# A minibinder against a Clostridium hemerythrin-like metal-binding protein

The starting design is a small helical protein resting on a mostly helical face of its target, a hemerythrin-like metal-binding protein from Clostridium.

Target: MNLTWNCSLSIGVDIIDDQHKELINFVNQFFSSIENEKSSADIINALNFLEEYVIKHFTEEEEIQKKTNYPLLDIQQMQHENFKKDLKEFRKIFEAHGVSTVLALNIHQNLVDWIKNHIMNLDKDLGDFLIEIGYNK

Starting binder: QSYPHHRNFRRLPPELQEVATELMIHALNFLQYGDEADRDFVAEEGERYFPEGRVEALLEALLNDPQRAYEVIDEMLEDLAEEAEREEAAQ

Predicted complex (target, then binder):
């Protein structure tokens, strides 16, 4: 259910790892709002806070990638844009059809799966690259 | 085990980096959304640049083993980089 930070999620770059910990915190707050049976408005607000942080994190991560000339920036940007689009779509679904517990739990699982897969694959490659070039942070 | 994607990608000349980027975008989009158009792109355009066995391995991984798909992609980038380097050395 919750996504728990652990060392296997580390990409070896502290500033990005710290941002990933905070991202996980927002995902867990979204789950908590469902688990504690908060109002539909509160659940949607938790999703909105997550989206706001996602945009901030992707912007900052992509600035690092641009500054360092990370070779796979375009792939990273494509995945980031897809996830932001998915978050907007999830909000539209809630607004059009209401928030049910089953729907919200399915959305939460989708968020968890995406974040783990992205961190463990493309972000690991980014981490390896940044370490290779001596990026300090 | 080589650590994979950025190192092999950088070995490609710019025009092959464009090819690799498009292939990776469509492969990863298929993993997330399952769109037949993305699979068709991988099959048709992949065969222009990669050995048939690599394309078949990628298509199988995209359907059955997403983690393996990342590995096959890196192997494909390595093959492409080695071929480009051999062609350059022969000139």
């Amino acid at each position: 259910m919750n996504l728990t930070w652990n060392c296997s999620l580390s990409i070896g770059v502290d500033i990005i790892d710290d941002q990933h910990k905070e991202l996980i915190n927002f995902v867990n707050q979204f789950f908590s709002s469902i688990e504690n049976e908060k109002s539909s408005a509160d659940i949607i607000n938790a999703l909105n806070f997550l989206e706001e942080y996602v945009i901030k994190h992707f912007t900052e991560e992509e600035e690092i990638q641009k500054k360092t000339n990370y070779p796979l920036l375009d792939i990273q940007q494509m995945q980031h844009e897809n996830f932001k689009k998915d978050l907007k779509e999830f909000r539209k679904i809630f607004e059009a059809h209401g928030v049910s517990t089953v729907l919200a739990l399915n959305i939460h699982q989708n968020l968890v799966d995406w974040i783990k897969n992205h961190i463990m694959n493309l972000d690991k490659d980014l981490g390896d690259f940044l370490i290779e070039i001596g990026y300090n942070k | 085990q080589s650590y994979p994607h950025h190192r092999n990608f950088r070995r490609l000349p710019p025009e092959l980096q464009e090819v690799a980027t498009e292939l990776m975008i469509h492969a990863l989009n298929f993993l997330q959304y399952g769109d037949e158009a993305d699979r068709d792109f991988v099959a048709e355009e992949g065969e222009r640049y990669f050995p048939e066995g690599r394309v078949e391995a990628l298509l199988e991984a995209l359907l059955n083993d997403p983690q393996r798909a990342y590995e096959v992609i890196d192997e494909m980038l390595e093959d492409l980089a080695e071929e480009a380097e051999r062609e350059e050395a022969a000139q």

Binder helix 1 lies over target Pro71, Leu72 and Phe129 and reaches an acidic patch formed by Asp125, Asp128 and Glu132. Helix 2 covers target Ile75 and Met78, then hydrogen-bonds to Asn82 and Asp86. Helix 5 meets target Asn117 and Asn121.

All structures and outcomes here are computed predictions, plausible but untested by experiment. Every substitution is in the binder, and each variant is compared with the parent, meaning the best design so far.

## The N-terminal region and the end of helix 2

The first variant has isoleucine in place of Tyr3, asparagine in place of Phe9 and alanine in place of Gln32, which together hurt predicted binding badly. No reliable pose emerges. In the parent, Phe9 rests on target Pro71 and Leu72, a nonpolar surface ill suited to asparagine, and Gln32 makes a hydrogen bond to target Asp86 that alanine's side chain cannot. The blame can't be assigned to any one change.

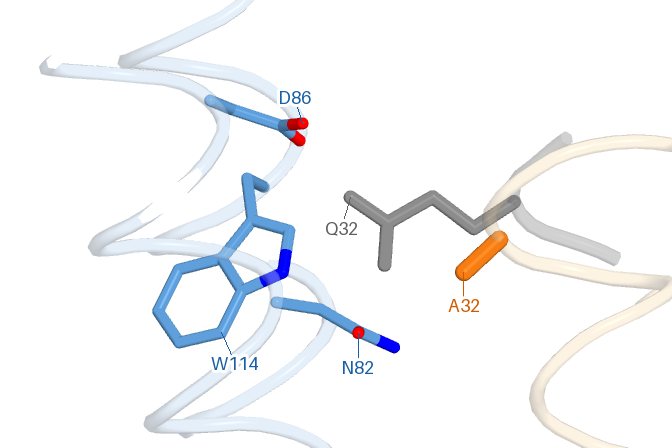
Alanine in place of Gln32, overlaid on the parent's pose near target Asn82, Asp86 and Trp114, with the old side chain gray, the new one orange and target residues blue. Here and below, any dashes link polar atoms that lie close in one sampled model; some don't hold up in repeat predictions, and the text doesn't count them.

When serine is introduced in place of Tyr33, predicted binding declines sharply. Tyrosine lies against target Asn82 and Asp86 and hydrogen-bonds to the latter. Serine has no lasting contact, so a hydroxyl is apparently little use without the ring's reach and surface.

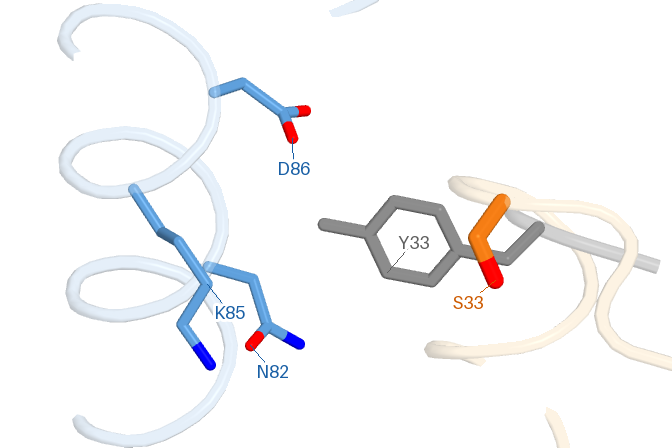
Serine in place of Tyr33, with target Asn82, Lys85 and Asp86.

With asparagine in place of both His5 and Gln32, and leucine in place of Tyr33, the modelled interface becomes weaker. Asn5 keeps the backbone hydrogen bond to target Asp125, but Asn32 switches to target Gln79 and Leu33 makes no stable contact. Leaving Asp86 without its binder partners is a plausible cause.

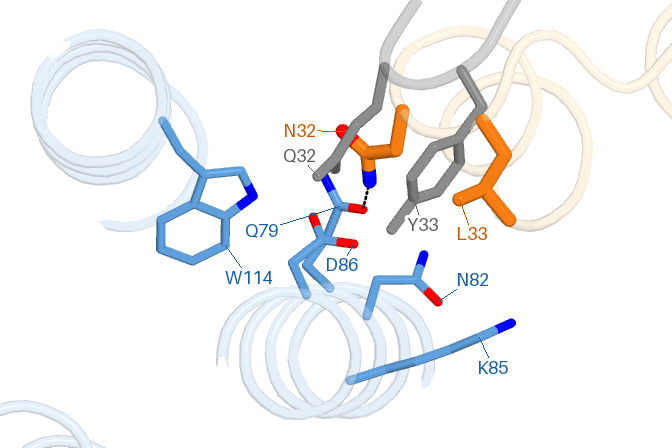
Asparagine in place of Gln32 and leucine in place of Tyr33, with target Gln79, Asn82 and Asp86.

Asparagine in place of Tyr3 is expected to weaken binding greatly. No dependable pose is found, even though this loop tyrosine only grazes target Asp125. The contacts don't explain the loss.

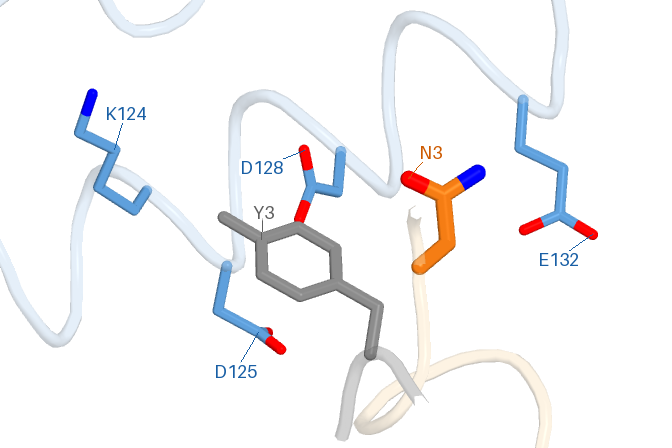
Asparagine in place of Tyr3, with target Lys124, Asp125 and Asp128.

With valine in place of Ile25, phenylalanine in place of Tyr33 and histidine in place of Tyr70, the binder is predicted to bind far less avidly. Val25 still touches target Ile75 and Met78, and His70 hydrogen-bonds to target Asn121 where tyrosine bonded to Asn117. Phe33, lacking a hydroxyl, moves to target Trp114, and the hydrogen bonds from binder Asn29, Gln32 and Gln67 disappear. The polar network seems to unravel, though no single substitution is isolated.

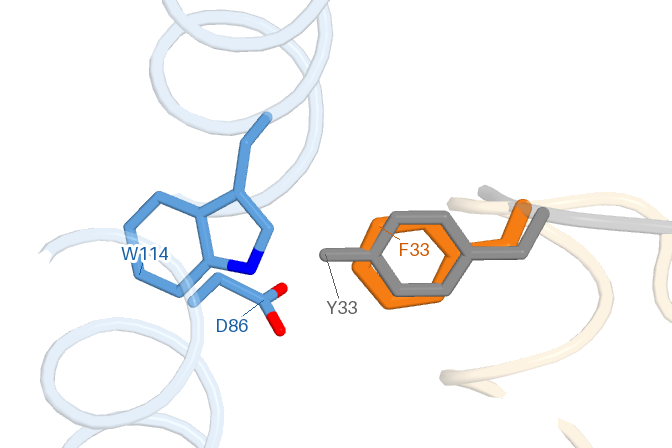
Phenylalanine in place of Tyr33 near target Asp86 and Trp114, with the parent overlaid on the new pose.

## Helix 1 and the acidic patch

Asparagine in place of Pro4 neither helps nor hurts predicted binding. Either residue just brushes target Asp125. Binder Tyr3 and Tyr70 gain contacts with target Asn121 and Leu122, respectively, while Arg7 loses its salt bridge to target Asp128, and these shifts may cancel. The starting design remains the parent.

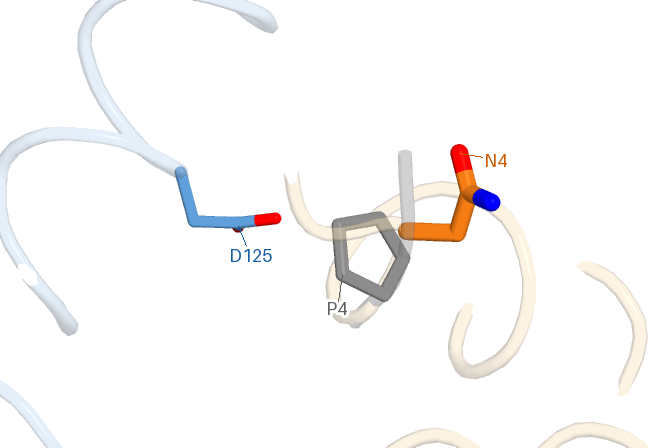
Asparagine in place of Pro4, with target Asp125.

When the parent takes arginine in place of His6, glutamine in place of Glu36 and glutamate in place of Gln67, computed binding falls steeply. The variant has no convincing pose. Glu36 has no regular target partner and Gln67 hydrogen-bonds to target Asn121, but His6 has the most to lose: it nestles among target Pro71, Asp125, Asp128 and Phe129 and hydrogen-bonds to Asp125 and Glu132.

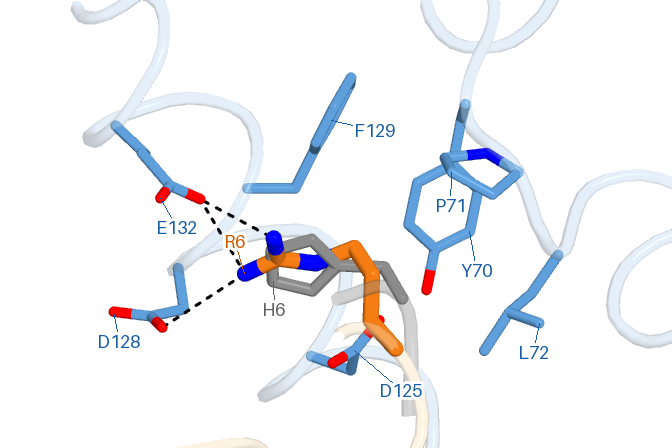
Arginine in place of His6, with target Pro71, Asp125, Asp128, Phe129 and Glu132.

Under asparagine in place of His6, aspartate in place of Asn29 and phenylalanine in place of Tyr70, the predicted interface becomes much weaker. Again the pose is unresolved. The changes remove the histidine ring, put a negative charge on the partner of target Asn82, and delete the hydroxyl able to bond with target Asn117. Any of these could contribute.

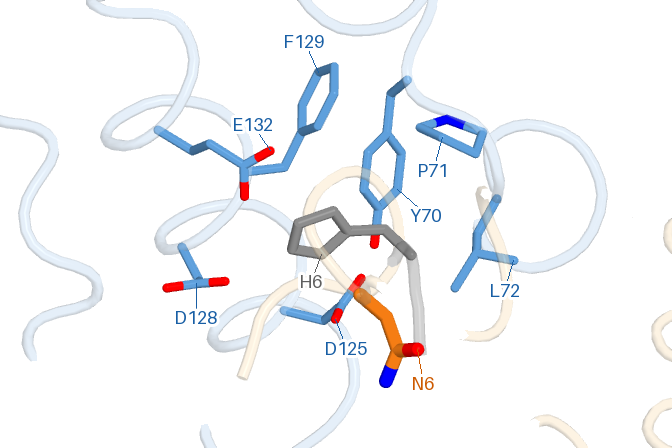
Asparagine in place of His6, overlaid on the parent's pose beside target Pro71, Asp125 and Phe129.

Arginine in place of His6, this time alone, is expected to weaken binding severely. This substitution is enough to leave no trustworthy pose. A positive charge looks attractive beside so many carboxylates, but the site probably needs histidine's compact ring, which packs and hydrogen-bonds at once.

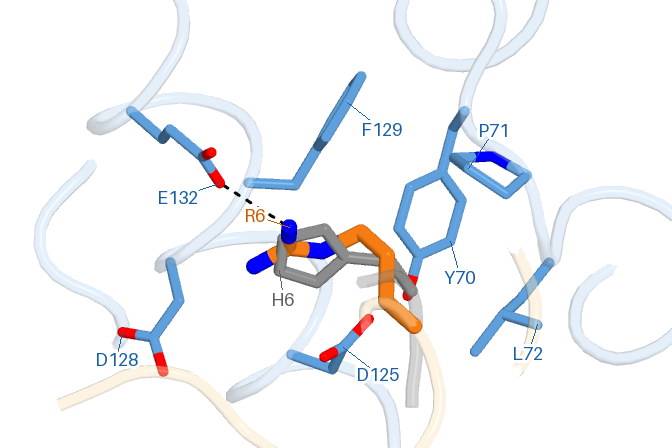
Arginine in place of His6 as a single substitution, with target Pro71, Asp125, Asp128 and Phe129.

With tyrosine in place of His5, the binder may well bind more avidly, by the model's estimate. The backbone hydrogen bond to target Asp125 survives, and the larger ring adds packing against that residue and Leu72. Burying more surface while keeping the bond is the likely benefit. This variant becomes the parent.

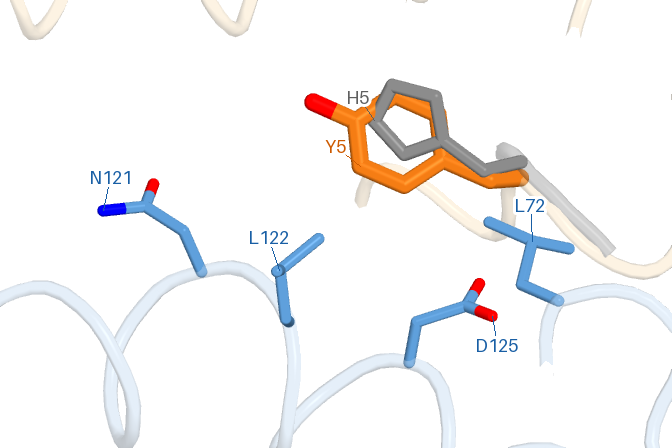
Tyrosine in place of His5, with target Leu72, Leu122 and Asp125.

## The surface around target Pro71 and Ile75, and its polar edges

Glycine in place of Ser2, methionine in place of Phe9 and lysine in place of Ile25 together help predicted binding. Gly2 comes into faint contact with target Lys124. Met9 keeps target Pro71 and Leu72 but gives up Ile75. Lys25 touches both Ile75 and Met78, presumably through its hydrocarbon stem, whereas this parent's Ile25 touches only Met78. The credit can't be divided, and all three carry forward into the new parent.

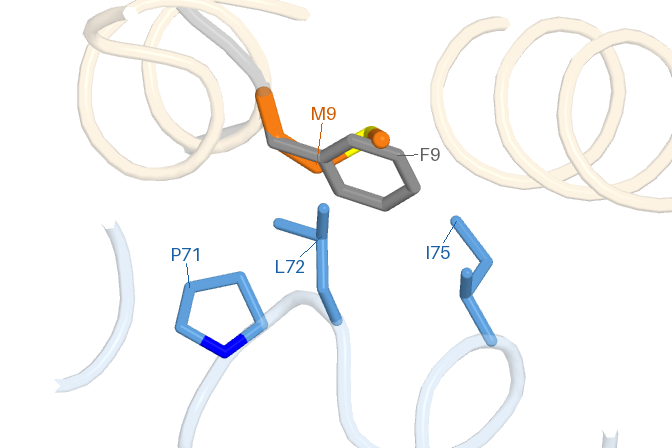
Methionine in place of Phe9, with target Pro71, Leu72 and Ile75.

When glycine is introduced in place of Pro4, leucine in place of Tyr33 and glutamate in place of Gln67, predicted binding drops heavily. No credible pose remains. Leucine cannot reproduce Tyr33's hydrogen bonds to target Asp86 and the Asn82 backbone. Glycine may also loosen the loop, and glutamate changes the partner of target Asn121.

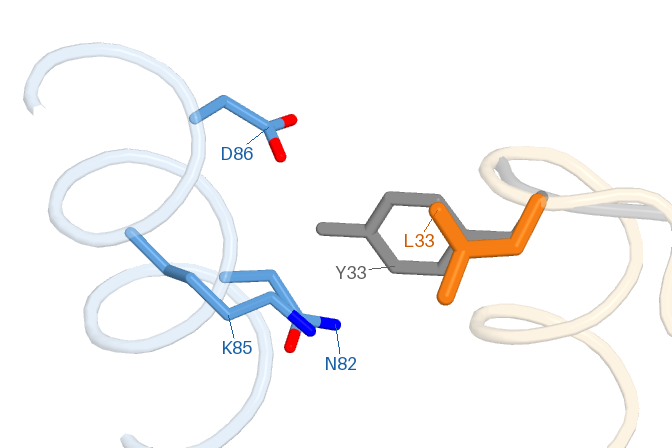
Leucine in place of Tyr33, overlaid on the parent's pose near target Asn82, Lys85 and Asp86.

With glycine in place of Tyr5, threonine in place of His6 and leucine in place of Thr21, the modelled interface becomes far weaker. Gly5 loses the packing on target Leu72 and Leu122 and the backbone bond to Asp125. Thr6 keeps much of histidine's footprint but not its bond to target Asp128, while Leu21 stays on target Ile75. Removing the neighboring rings is the likeliest cause.

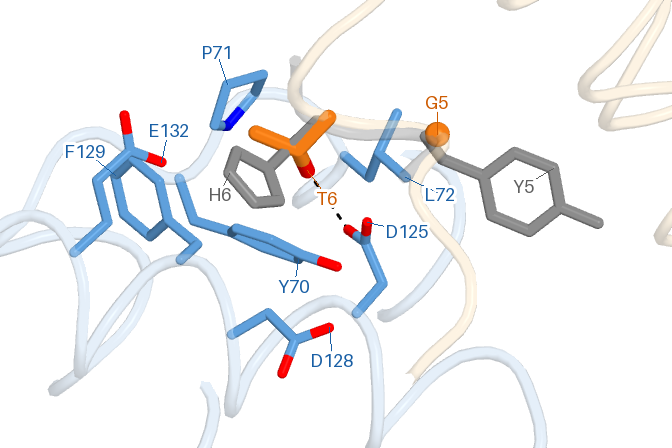
Glycine in place of Tyr5 and threonine in place of His6, with target Pro71, Leu72, Asp125 and Phe129.

Isoleucine in place of Arg10 is expected to weaken binding drastically. In this parent, arginine lies along target Pro71 and Phe129 and forms a salt bridge with Glu132. Isoleucine holds none of these contacts, which suggests that length and charge both count here.

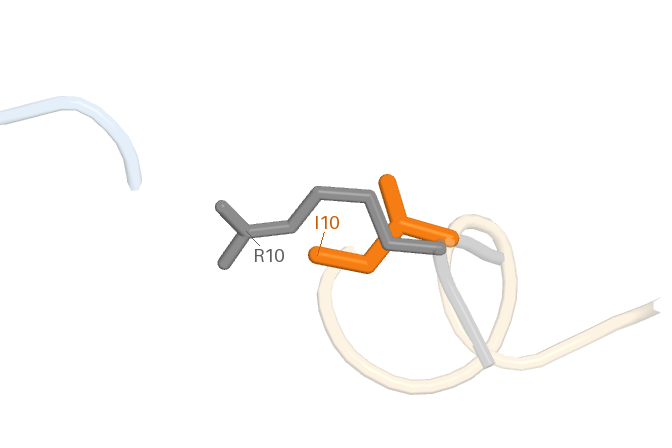
Isoleucine in place of Arg10, with the parent overlaid on the new pose and no target residue near enough to draw.

With threonine in place of Arg7, leucine in place of Lys25 and lysine in place of Gln32, the binder is predicted to bind less avidly. Leu25 preserves the contacts with target Ile75 and Met78, and Lys32 pairs with target Asp86 and touches Trp114. However, Thr7 gives up the salt bridges to target Asp128 and Glu132, and binder Thr21 leaves Ile75. These losses may outweigh the gains.

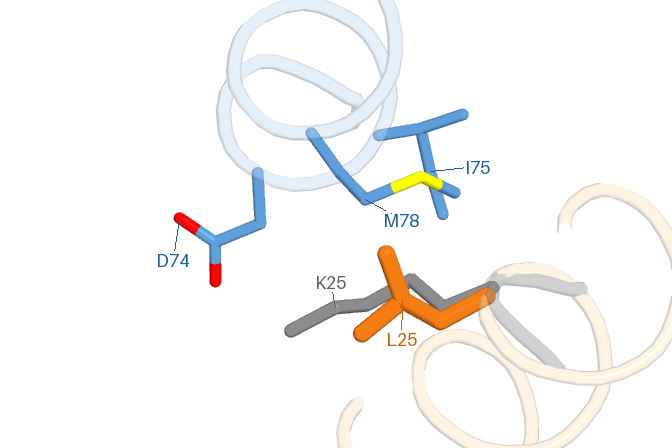
Leucine in place of Lys25, with target Asp74, Ile75 and Met78.

Lysine in place of the binder's Tyr70 hurts predicted binding. Like tyrosine it leans on target Asn121, and it adds a hydrogen bond there, but binder Gln67 loses its own bond to that residue. The flexible chain may simply trade one bond for another while sacrificing a rigid ring.

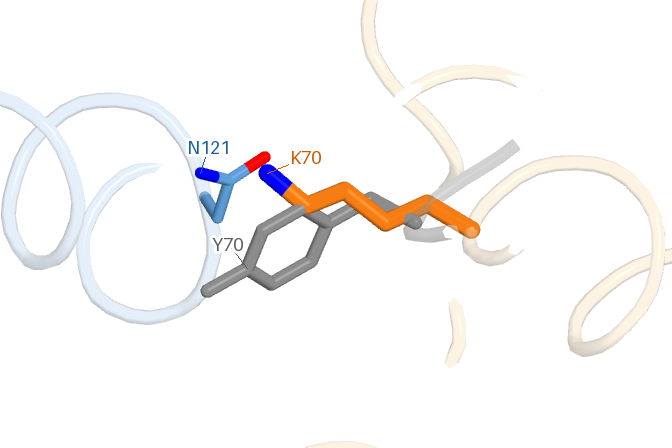
Lysine in place of binder Tyr70, with target Asn121.

## The interface as a whole

The best design has glycine in place of Ser2, tyrosine in place of His5, methionine in place of Phe9 and lysine in place of Ile25. It is predicted to bind better than the starting design, with a confidently modelled interface.

Final binder: QGYPYHRNMRRLPPELQEVATELMKHALNFLQYGDEADRDFVAEEGERYFPEGRVEALLEALLNDPQRAYEVIDEMLEDLAEEAEREEAAQ

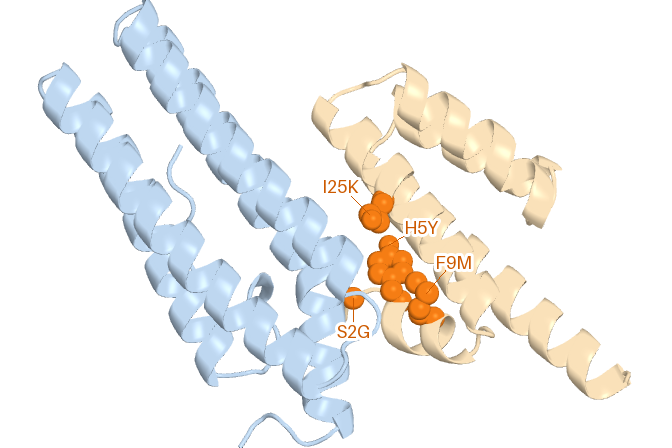
The final complex, with the target pale blue, the binder pale orange and side chains that differ from the start as orange spheres.

On binder helix 1, the predictions favor tyrosine at 5 against target Leu72, Leu122 and Asp125, histidine at 6 among Pro71, Phe129 and the aspartates, and arginine at 10 reaching Glu132. Arg7 appears to help with the same acidic patch, though it is never changed alone.

Over target Pro71, Leu72, Ile75 and Met78, side chains with some nonpolar length fit, such as binder Met9 and Lys25. At the polar edges, the predictions favor keeping binder Tyr33, supported by Asn29 and Gln32, against target Asn82 and Asp86, and binder Tyr70 with Gln67 against target Asn121.

The clearest substitutions to avoid, each predicted to be costly alone, are asparagine at 3, arginine at 6, isoleucine at 10, serine at 33 and lysine at 70. Overall, the model prefers side chains that pack against this target while also meeting its polar groups.